Nanobody design against a NifU C-terminal domain protein

The starting design is a nanobody that sits against a helical face of a NifU C-terminal domain-containing protein from a Gemmatimonadota bacterium, mainly through CDR2. All structures and binding effects here are model predictions, and experiments might show something different.

Target sequence: MSVLRRKRSRPQKDVEHHIRLELVEILPILRIEQCAIELQSFDPATGTAVLLIRGGCAECDCSPATFIRGIETQLKLKVSELTAVLATEESSG

Starting nanobody: QVQLQESGGGLVQPGGSLRLSCAASGSIDSSYHLGWYRQPPGKQREWVATIGRRGGTIYADSVKGRFAISRDNAKNTVYLQMNDLKPEDTAVYYCNAEDEDDESWGQGTQVTVSS

Folding the sequences together gives this model.
Amino acid sequence: MSVLRRKRSRPQKDVEHHIRLELVEILPILRIEQCAIELQSFDPATGTAVLLIRGGCAECDCSPATFIRGIETQLKLKVSELTAVLATEESSG
Amino acid sequence: QVQLQESGGGLVQPGGSLRLSCAASGSIDSSYHLGWYRQPPGKQREWVATIGRRGGTIYADSVKGRFAISRDNAKNTVYLQMNDLKPEDTAVYYCNAEDEDDESWGQGTQVTVSS
Repeated sequence: MSVLRRKRSRPQKDVEHHIRLELVEILPILRIEQCAIELQSFDPATGTAVLLIRGGCAECDCSPATFIRGIETQLKLKVSELTAVLATEESSG
Repeated sequence: QVQLQESGGGLVQPGGSLRLSCAASGSIDSSYHLGWYRQPPGKQREWVATIGRRGGTIYADSVKGRFAISRDNAKNTVYLQMNDLKPEDTAVYYCNAEDEDDESWGQGTQVTVSS
């Protein structure tokens, strides 16, 4: 429906900035700030954000399945350009 | 309508510190994201730091570890503590307040880092 481009669009960097801010605000509520989660990319064409999970907490469950739906729900409430949130895990290196 | 006024800029030697203040004329309640941007000479304005409604902070890579943003809602003021300043930090610094509907900018304060 938005093919007519009538919506208020923001530059990609501003949307990414907003996502990062909301992410920093949400992680303590979900008690996963120790998982070192950050925004890896945002694709404005699809509205998809990819989060990078670095891990590093032996006693917390940093598996995306535990929290990704919660993060997606909360981010979509605040960031209108966002359609989906995916996660990747950083390999040990 | 929130009006913003920056202060605290000046001339400082490399390695020095400055604290910028941004006073708001209206209430900056928990609905506002507050931030600092800067415009170096001859360059476009670039983002520096943001503090969210709940106090979460994010920083540009070039200032992480050296700059600290904070807010005092009782004083309607946002601050930028700038430490270990470098010549590259020379710019006009602008305060910004944004919620879902509104965005306000200050007039800017000059920071010059030079020997």

Numbering runs sequentially along each chain, without an antibody scheme. The backbone of binder residues R53 to G56 in CDR2 hydrogen-bonds to target E25, and binder I58 lies against target H17, R20, L21 and V24. Binder T50 and framework W47 both hydrogen-bond to target H17, while H33 in CDR1 rests on target H18 and L21 and hydrogen-bonds to E22. Every mutation is in the binder, and each mutant is built on and compared with the baseline, the best design so far.

G52P/R54N changes two CDR2 residues. G52 only grazes target L21 and E25, while R54 lies against target E25 and I29 and bonds to E25 through its backbone. The mutant is a far poorer predicted binder, and the model cannot place it with confidence. Proline may distort the loop that holds E25, though the effect of the asparagine cannot be separated out.

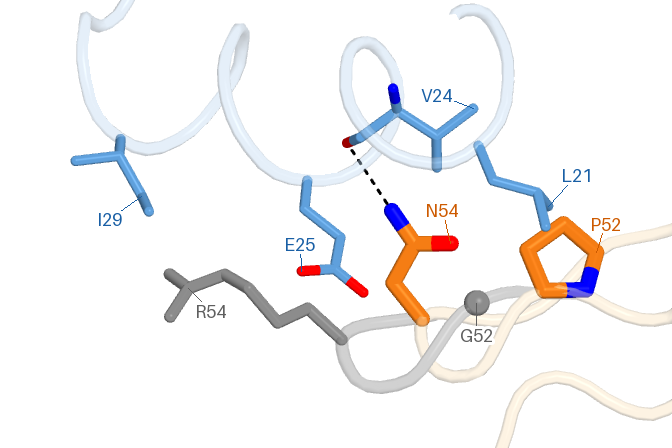
R54N and G52P near target L21, V24, E25 and I29, with old side chains in gray, new ones in orange and target residues in blue. Dashes in these pictures mark polar contacts in a single prediction; the text follows the consensus of the predictions, so the two can differ.

T50W/G52N replaces the threonine that bonds to target H17 and touches L21, along with the same glycine. This pair is expected to hurt. No reliable pose emerges, perhaps because tryptophan is too large for a spot so close to the helix.

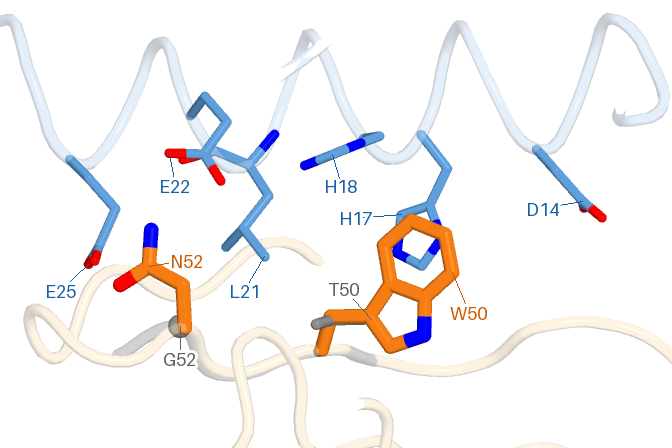
T50W and G52N laid onto the baseline pose, near target H17, H18, L21 and E25.

R54L/E98Y swaps the arginine lying on target E25 and I29, and a CDR3 glutamate with no steady contact. By the model, the mutant is more likely to bind, and it becomes the baseline. L54 keeps the backbone bond and packing with target E25, and Y98 settles against target R10 and H18. The pose shifts, costing binder W47 and T50 their bonds to target H17. An aromatic ring suits the flat side chains of arginine and histidine, so the new CDR3 contact plausibly contributes, although the two mutations come together.

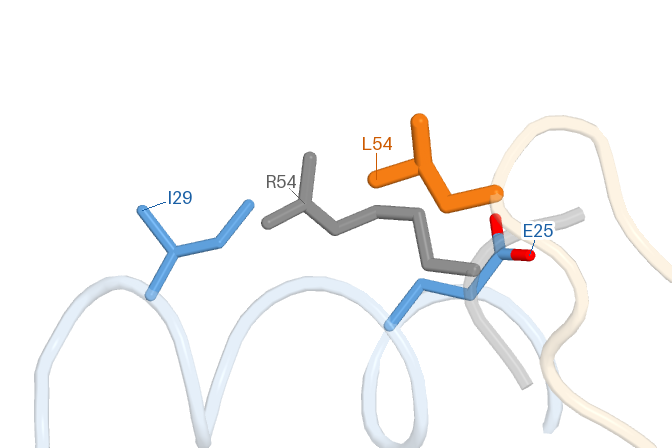
R54L beside target E25 and I29.

I51R/D101E alters a CDR2 residue that skims target L21 and a CDR3 aspartate that forms a salt bridge with target K7 in this baseline. The result is a poorer predicted binder. R51 still only skims L21, and E101 loses the bridge. The longer acid may be badly placed for K7, and arginine may also unsettle a position that usually faces into the nanobody fold.

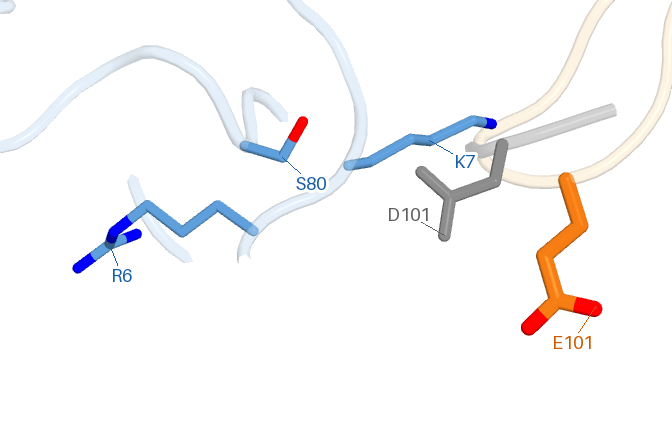
D101E near target R6, K7 and S80.

G52I/D102S replaces the glycine near target L21 and E25, and a CDR3 aspartate with no steady partner. Predicted binding is about the same, so the baseline stays. I52 packs against target V24 and E25, S102 finds no partner, and the pose shifts. Binder Y37 gains a bond to target H17, but R53 and L54 lose their backbone bonds to target E25. Position 52 can evidently take a side chain, with the gains and losses seeming to cancel.

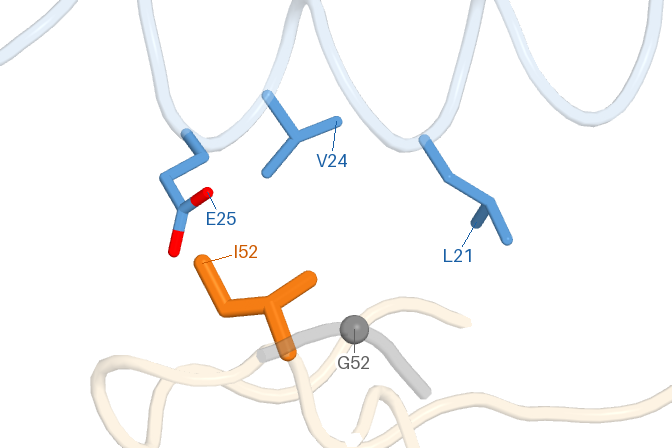
G52I among target L21, V24 and E25.

H33D changes the histidine that now bonds to target H18 and E22 and rests on H18 and L21. It makes little difference to predicted binding and is not kept. D33 retains the H18 bond and the L21 contact, but loses the E22 bond and brings negative charge close to target E22 and E25. A new contact between binder Y37 and target D14 may offset that cost.

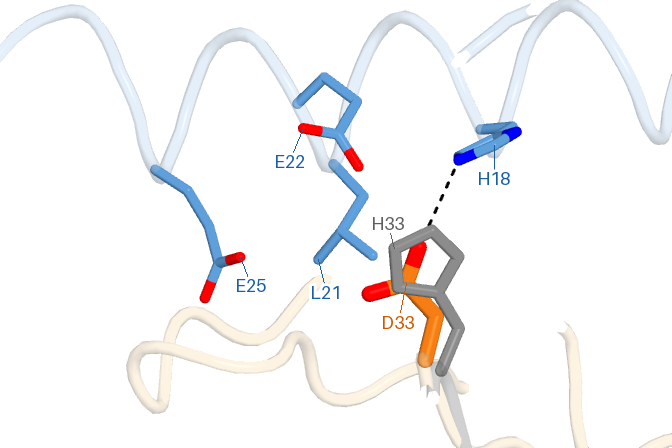
H33D near target H18, L21, E22 and E25.

T50K/G56K puts lysines in place of T50, now only brushing target L21, and G56, whose backbone bonds to target E25. The model rates this mutant much less likely to bind and finds no dependable pose. Positive charge might seem to suit E25, but these long side chains may crowd the helix or disturb a turn that relies on glycine.

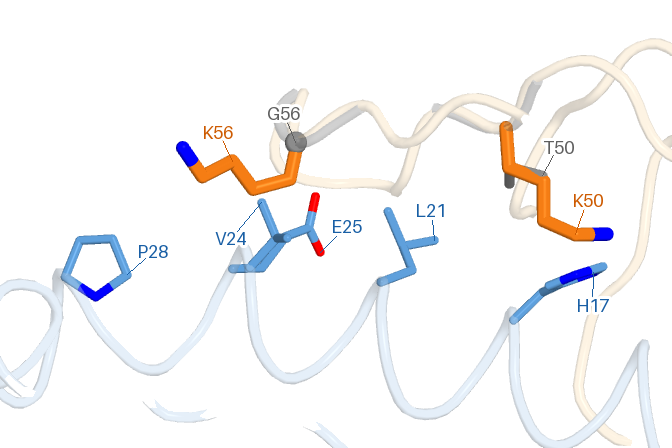
G56K and T50K laid onto the baseline pose, near target H17, L21, V24, E25 and P28.

Y98L/D102E replaces the tyrosine on target R10 and H18 and lengthens the unpartnered aspartate. These CDR3 changes are expected to hurt, and the placement becomes uncertain. Leucine has neither the flat ring nor the hydroxyl of tyrosine, which makes it the likelier cause.

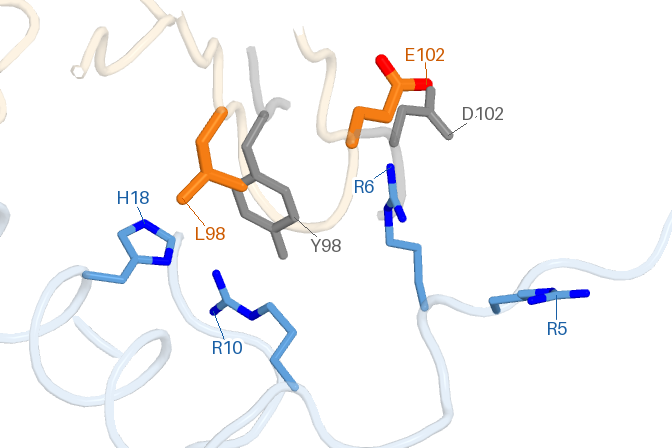
Y98L and D102E near target R5, R6, R10 and H18.

L54D/Y59F changes the leucine that packs on target E25 and bonds to it through the backbone, plus a tyrosine with no steady contact. The mutant is a much poorer predicted binder, with no trustworthy pose. Aspartate would put a negative charge beside E25, so repulsion is a reasonable guess, though Y59F is not tested alone.

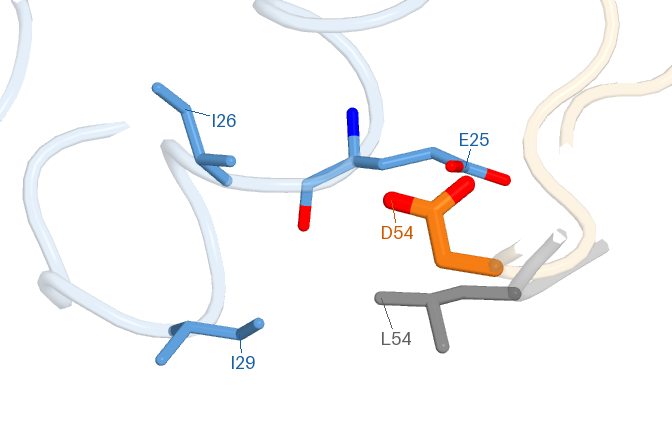
L54D laid onto the baseline pose, near target E25, I26 and I29.

H33Y/I58E alters the histidine contacting target H18, L21 and E22, and the isoleucine resting on target H17 and L21. The pair is expected to hurt badly. The model cannot settle on a complex, and one possible reason is the cost of burying glutamate against hydrophobic L21.

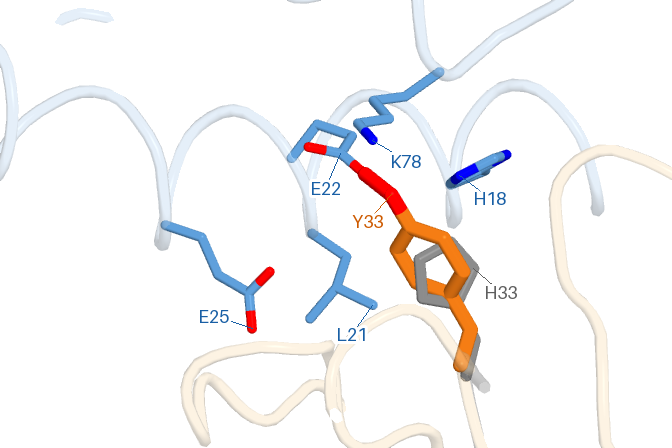
H33Y, from H33Y/I58E, near target H18, L21, E22, E25 and K78.

H33Y/I58V changes the same two residues, which between them cover target H17, H18, L21 and E22. This mutant is a better predicted binder and becomes the baseline. Y33 spreads over target H18, L21 and E22 and hydrogen-bonds to E22, V58 packs on target R20 and L21, and binder Y37 picks up target D14. Only position 58 differs from the previous mutant, which points to glutamate as the problem there and suggests a need for a nonpolar side chain. How the gain divides between Y33 and V58 is unknown.

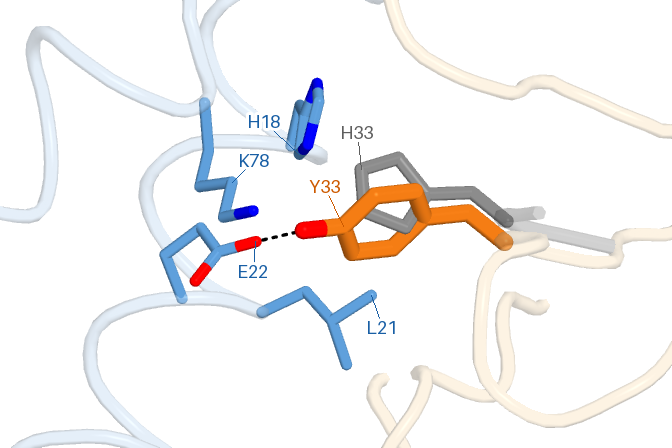
H33Y, from H33Y/I58V, near target H18, L21, E22 and K78.

G52Y/G56F puts aromatic rings on two CDR2 glycines, the first lightly touching target L21 and E25 and the second bonding to E25. By the model, binding becomes far less likely, and no convincing pose is found. Two large rings probably keep the loop from closing around E25. Both mutants that replace G56 fare badly, though each carries a second change.

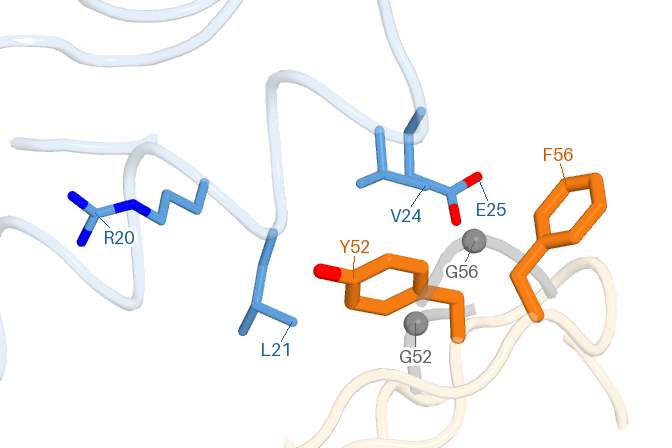
G52Y and G56F near target R20, L21, V24 and E25.

T57L/Y98H replaces a threonine that grazes target L21 and V24, and the tyrosine on target R10 and H18. It yields a far poorer predicted binder whose position is unresolved. Histidine is smaller than tyrosine and may fail to span R10 and H18, but the leucine could be responsible as well.

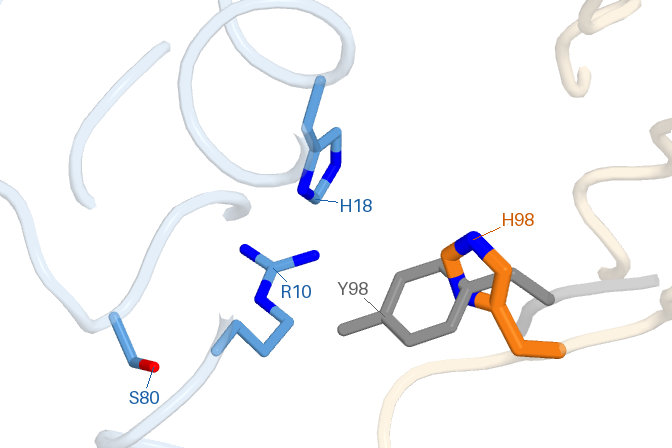
Y98H near target R10, H18 and S80.

Y32D changes a CDR1 tyrosine with no steady target contact. The mutation is expected to help and joins the baseline. D32 packs against target K78 and forms a salt bridge with it, while binder R53 stops packing on that lysine. Since this is a single mutation, the credit is clear, and the likely reason is that K78 gains an oppositely charged partner where it had a like-charged neighbor.

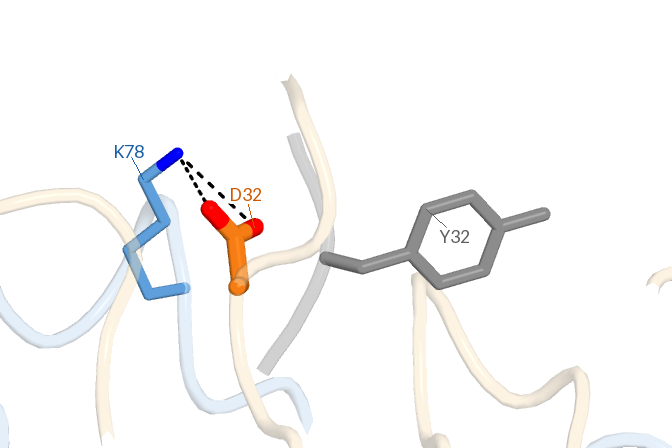
Y32D beside target K78.

Y98F removes only the hydroxyl from the tyrosine on target R10 and H18. The mutant is less likely to bind, by the model. F98 stays on H18 but loses R10, suggesting that a ring is not enough and that the polar tip helps hold the arginine.

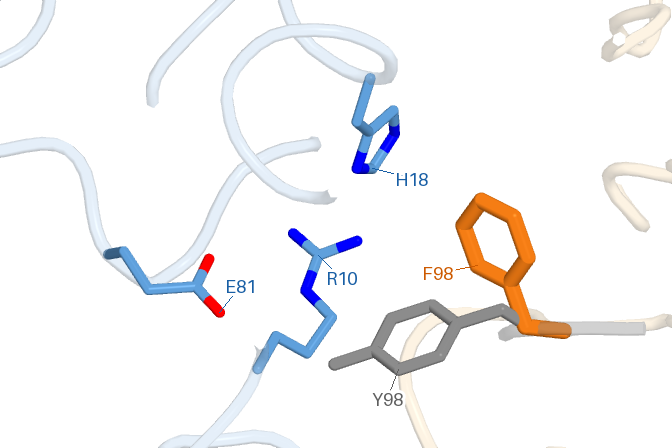
Y98F near target R10, H18 and E81.

R53W/Y98F repeats that change at the R10 and H18 contact and also replaces R53, which bonds to target E25 through its backbone and sits near the like charge of target K78. Together they are expected to hurt a great deal. W53 keeps the backbone bond, F98 hardly reaches R10, and binder D32 loses both its packing and its salt bridge with K78. The drop exceeds that of Y98F alone, so tryptophan appears to add damage, perhaps by crowding the D32 bridge.

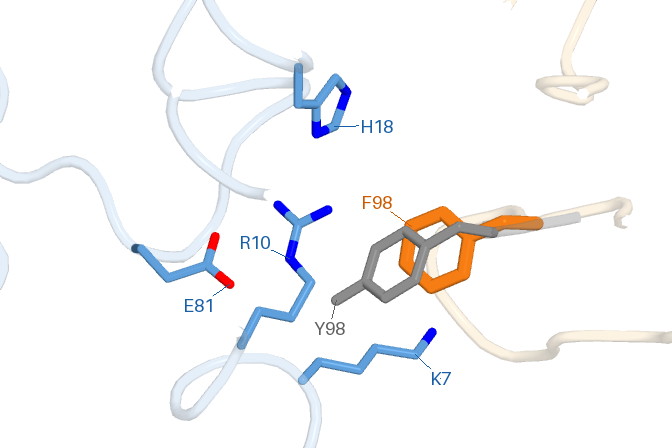
Y98F, from R53W/Y98F, near target K7, R10, H18 and E81.

R53S/D102E shrinks the arginine near target E25 and K78 and lengthens the unpartnered CDR3 aspartate. The mutant is about as likely to bind as the baseline, by the model, and is not carried forward. S53 keeps the backbone bond to E25, and E102 forms a salt bridge with target R8. The contacts do not explain why adding a bridge and removing a like charge bring no gain. Position 53 seems to serve mainly through its backbone.

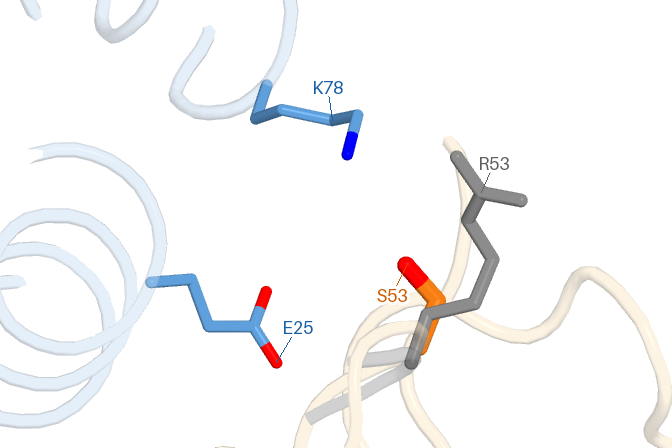
R53S near target E25 and K78.

L54G removes the side chain that packs on target E25. This gives a poorer predicted binder. G54 keeps its own backbone bond to E25 and binder T50 regains packing on target L21, but binder R53 loses its E25 bond and D32 no longer packs on target K78. The leucine probably both covers E25 and steadies the loop.

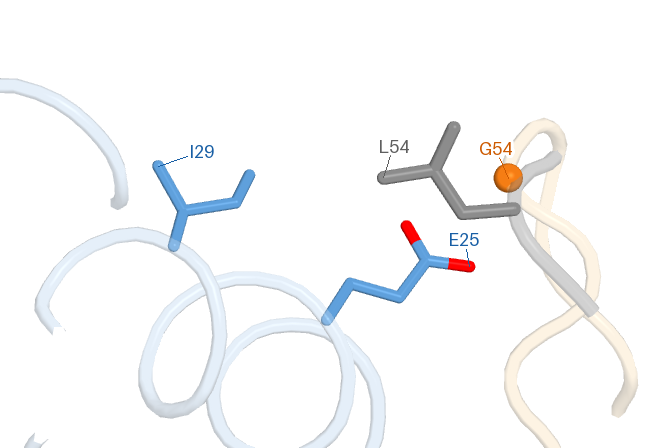
L54G near target E25 and I29.

The best design overall carries Y32D/H33Y/R54L/I58V/E98Y. It is a far better predicted binder than the start, and the model is confident in its interface.

Final nanobody: QVQLQESGGGLVQPGGSLRLSCAASGSIDSSDYLGWYRQPPGKQREWVATIGRLGGTVYADSVKGRFAISRDNAKNTVYLQMNDLKPEDTAVYYCNAYDEDDESWGQGTQVTVSS

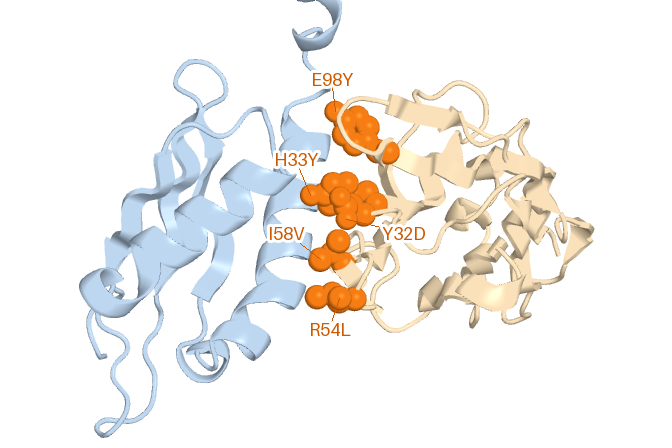
The final complex, with the target in pale blue, the binder in pale orange and side chains that differ from the start as orange spheres.

For this target, the predictions favor a CDR2 loop whose backbone at positions 53 to 56 holds target E25, with glycines retained at 55 and 56 and a side chain such as leucine at 54. They favor covering target L21 with tyrosine at 33, which also bonds to target E22, and a modest nonpolar residue such as valine at 58. At the edges, they favor aspartate at 32 for target K78 and tyrosine specifically at 98 for target R10 and H18. In the final model, binder Y37 on target D14, W47 on target H17 and D101 on target S80 complete the interface.

The predictions argue most directly against glutamate at 58, glycine at 54, tryptophan at 53 and loss of the hydroxyl at 98. Large residues at 50 or 56, proline or tyrosine at 52, and aspartate at 54 also look unfavorable, though that evidence comes only from paired mutations.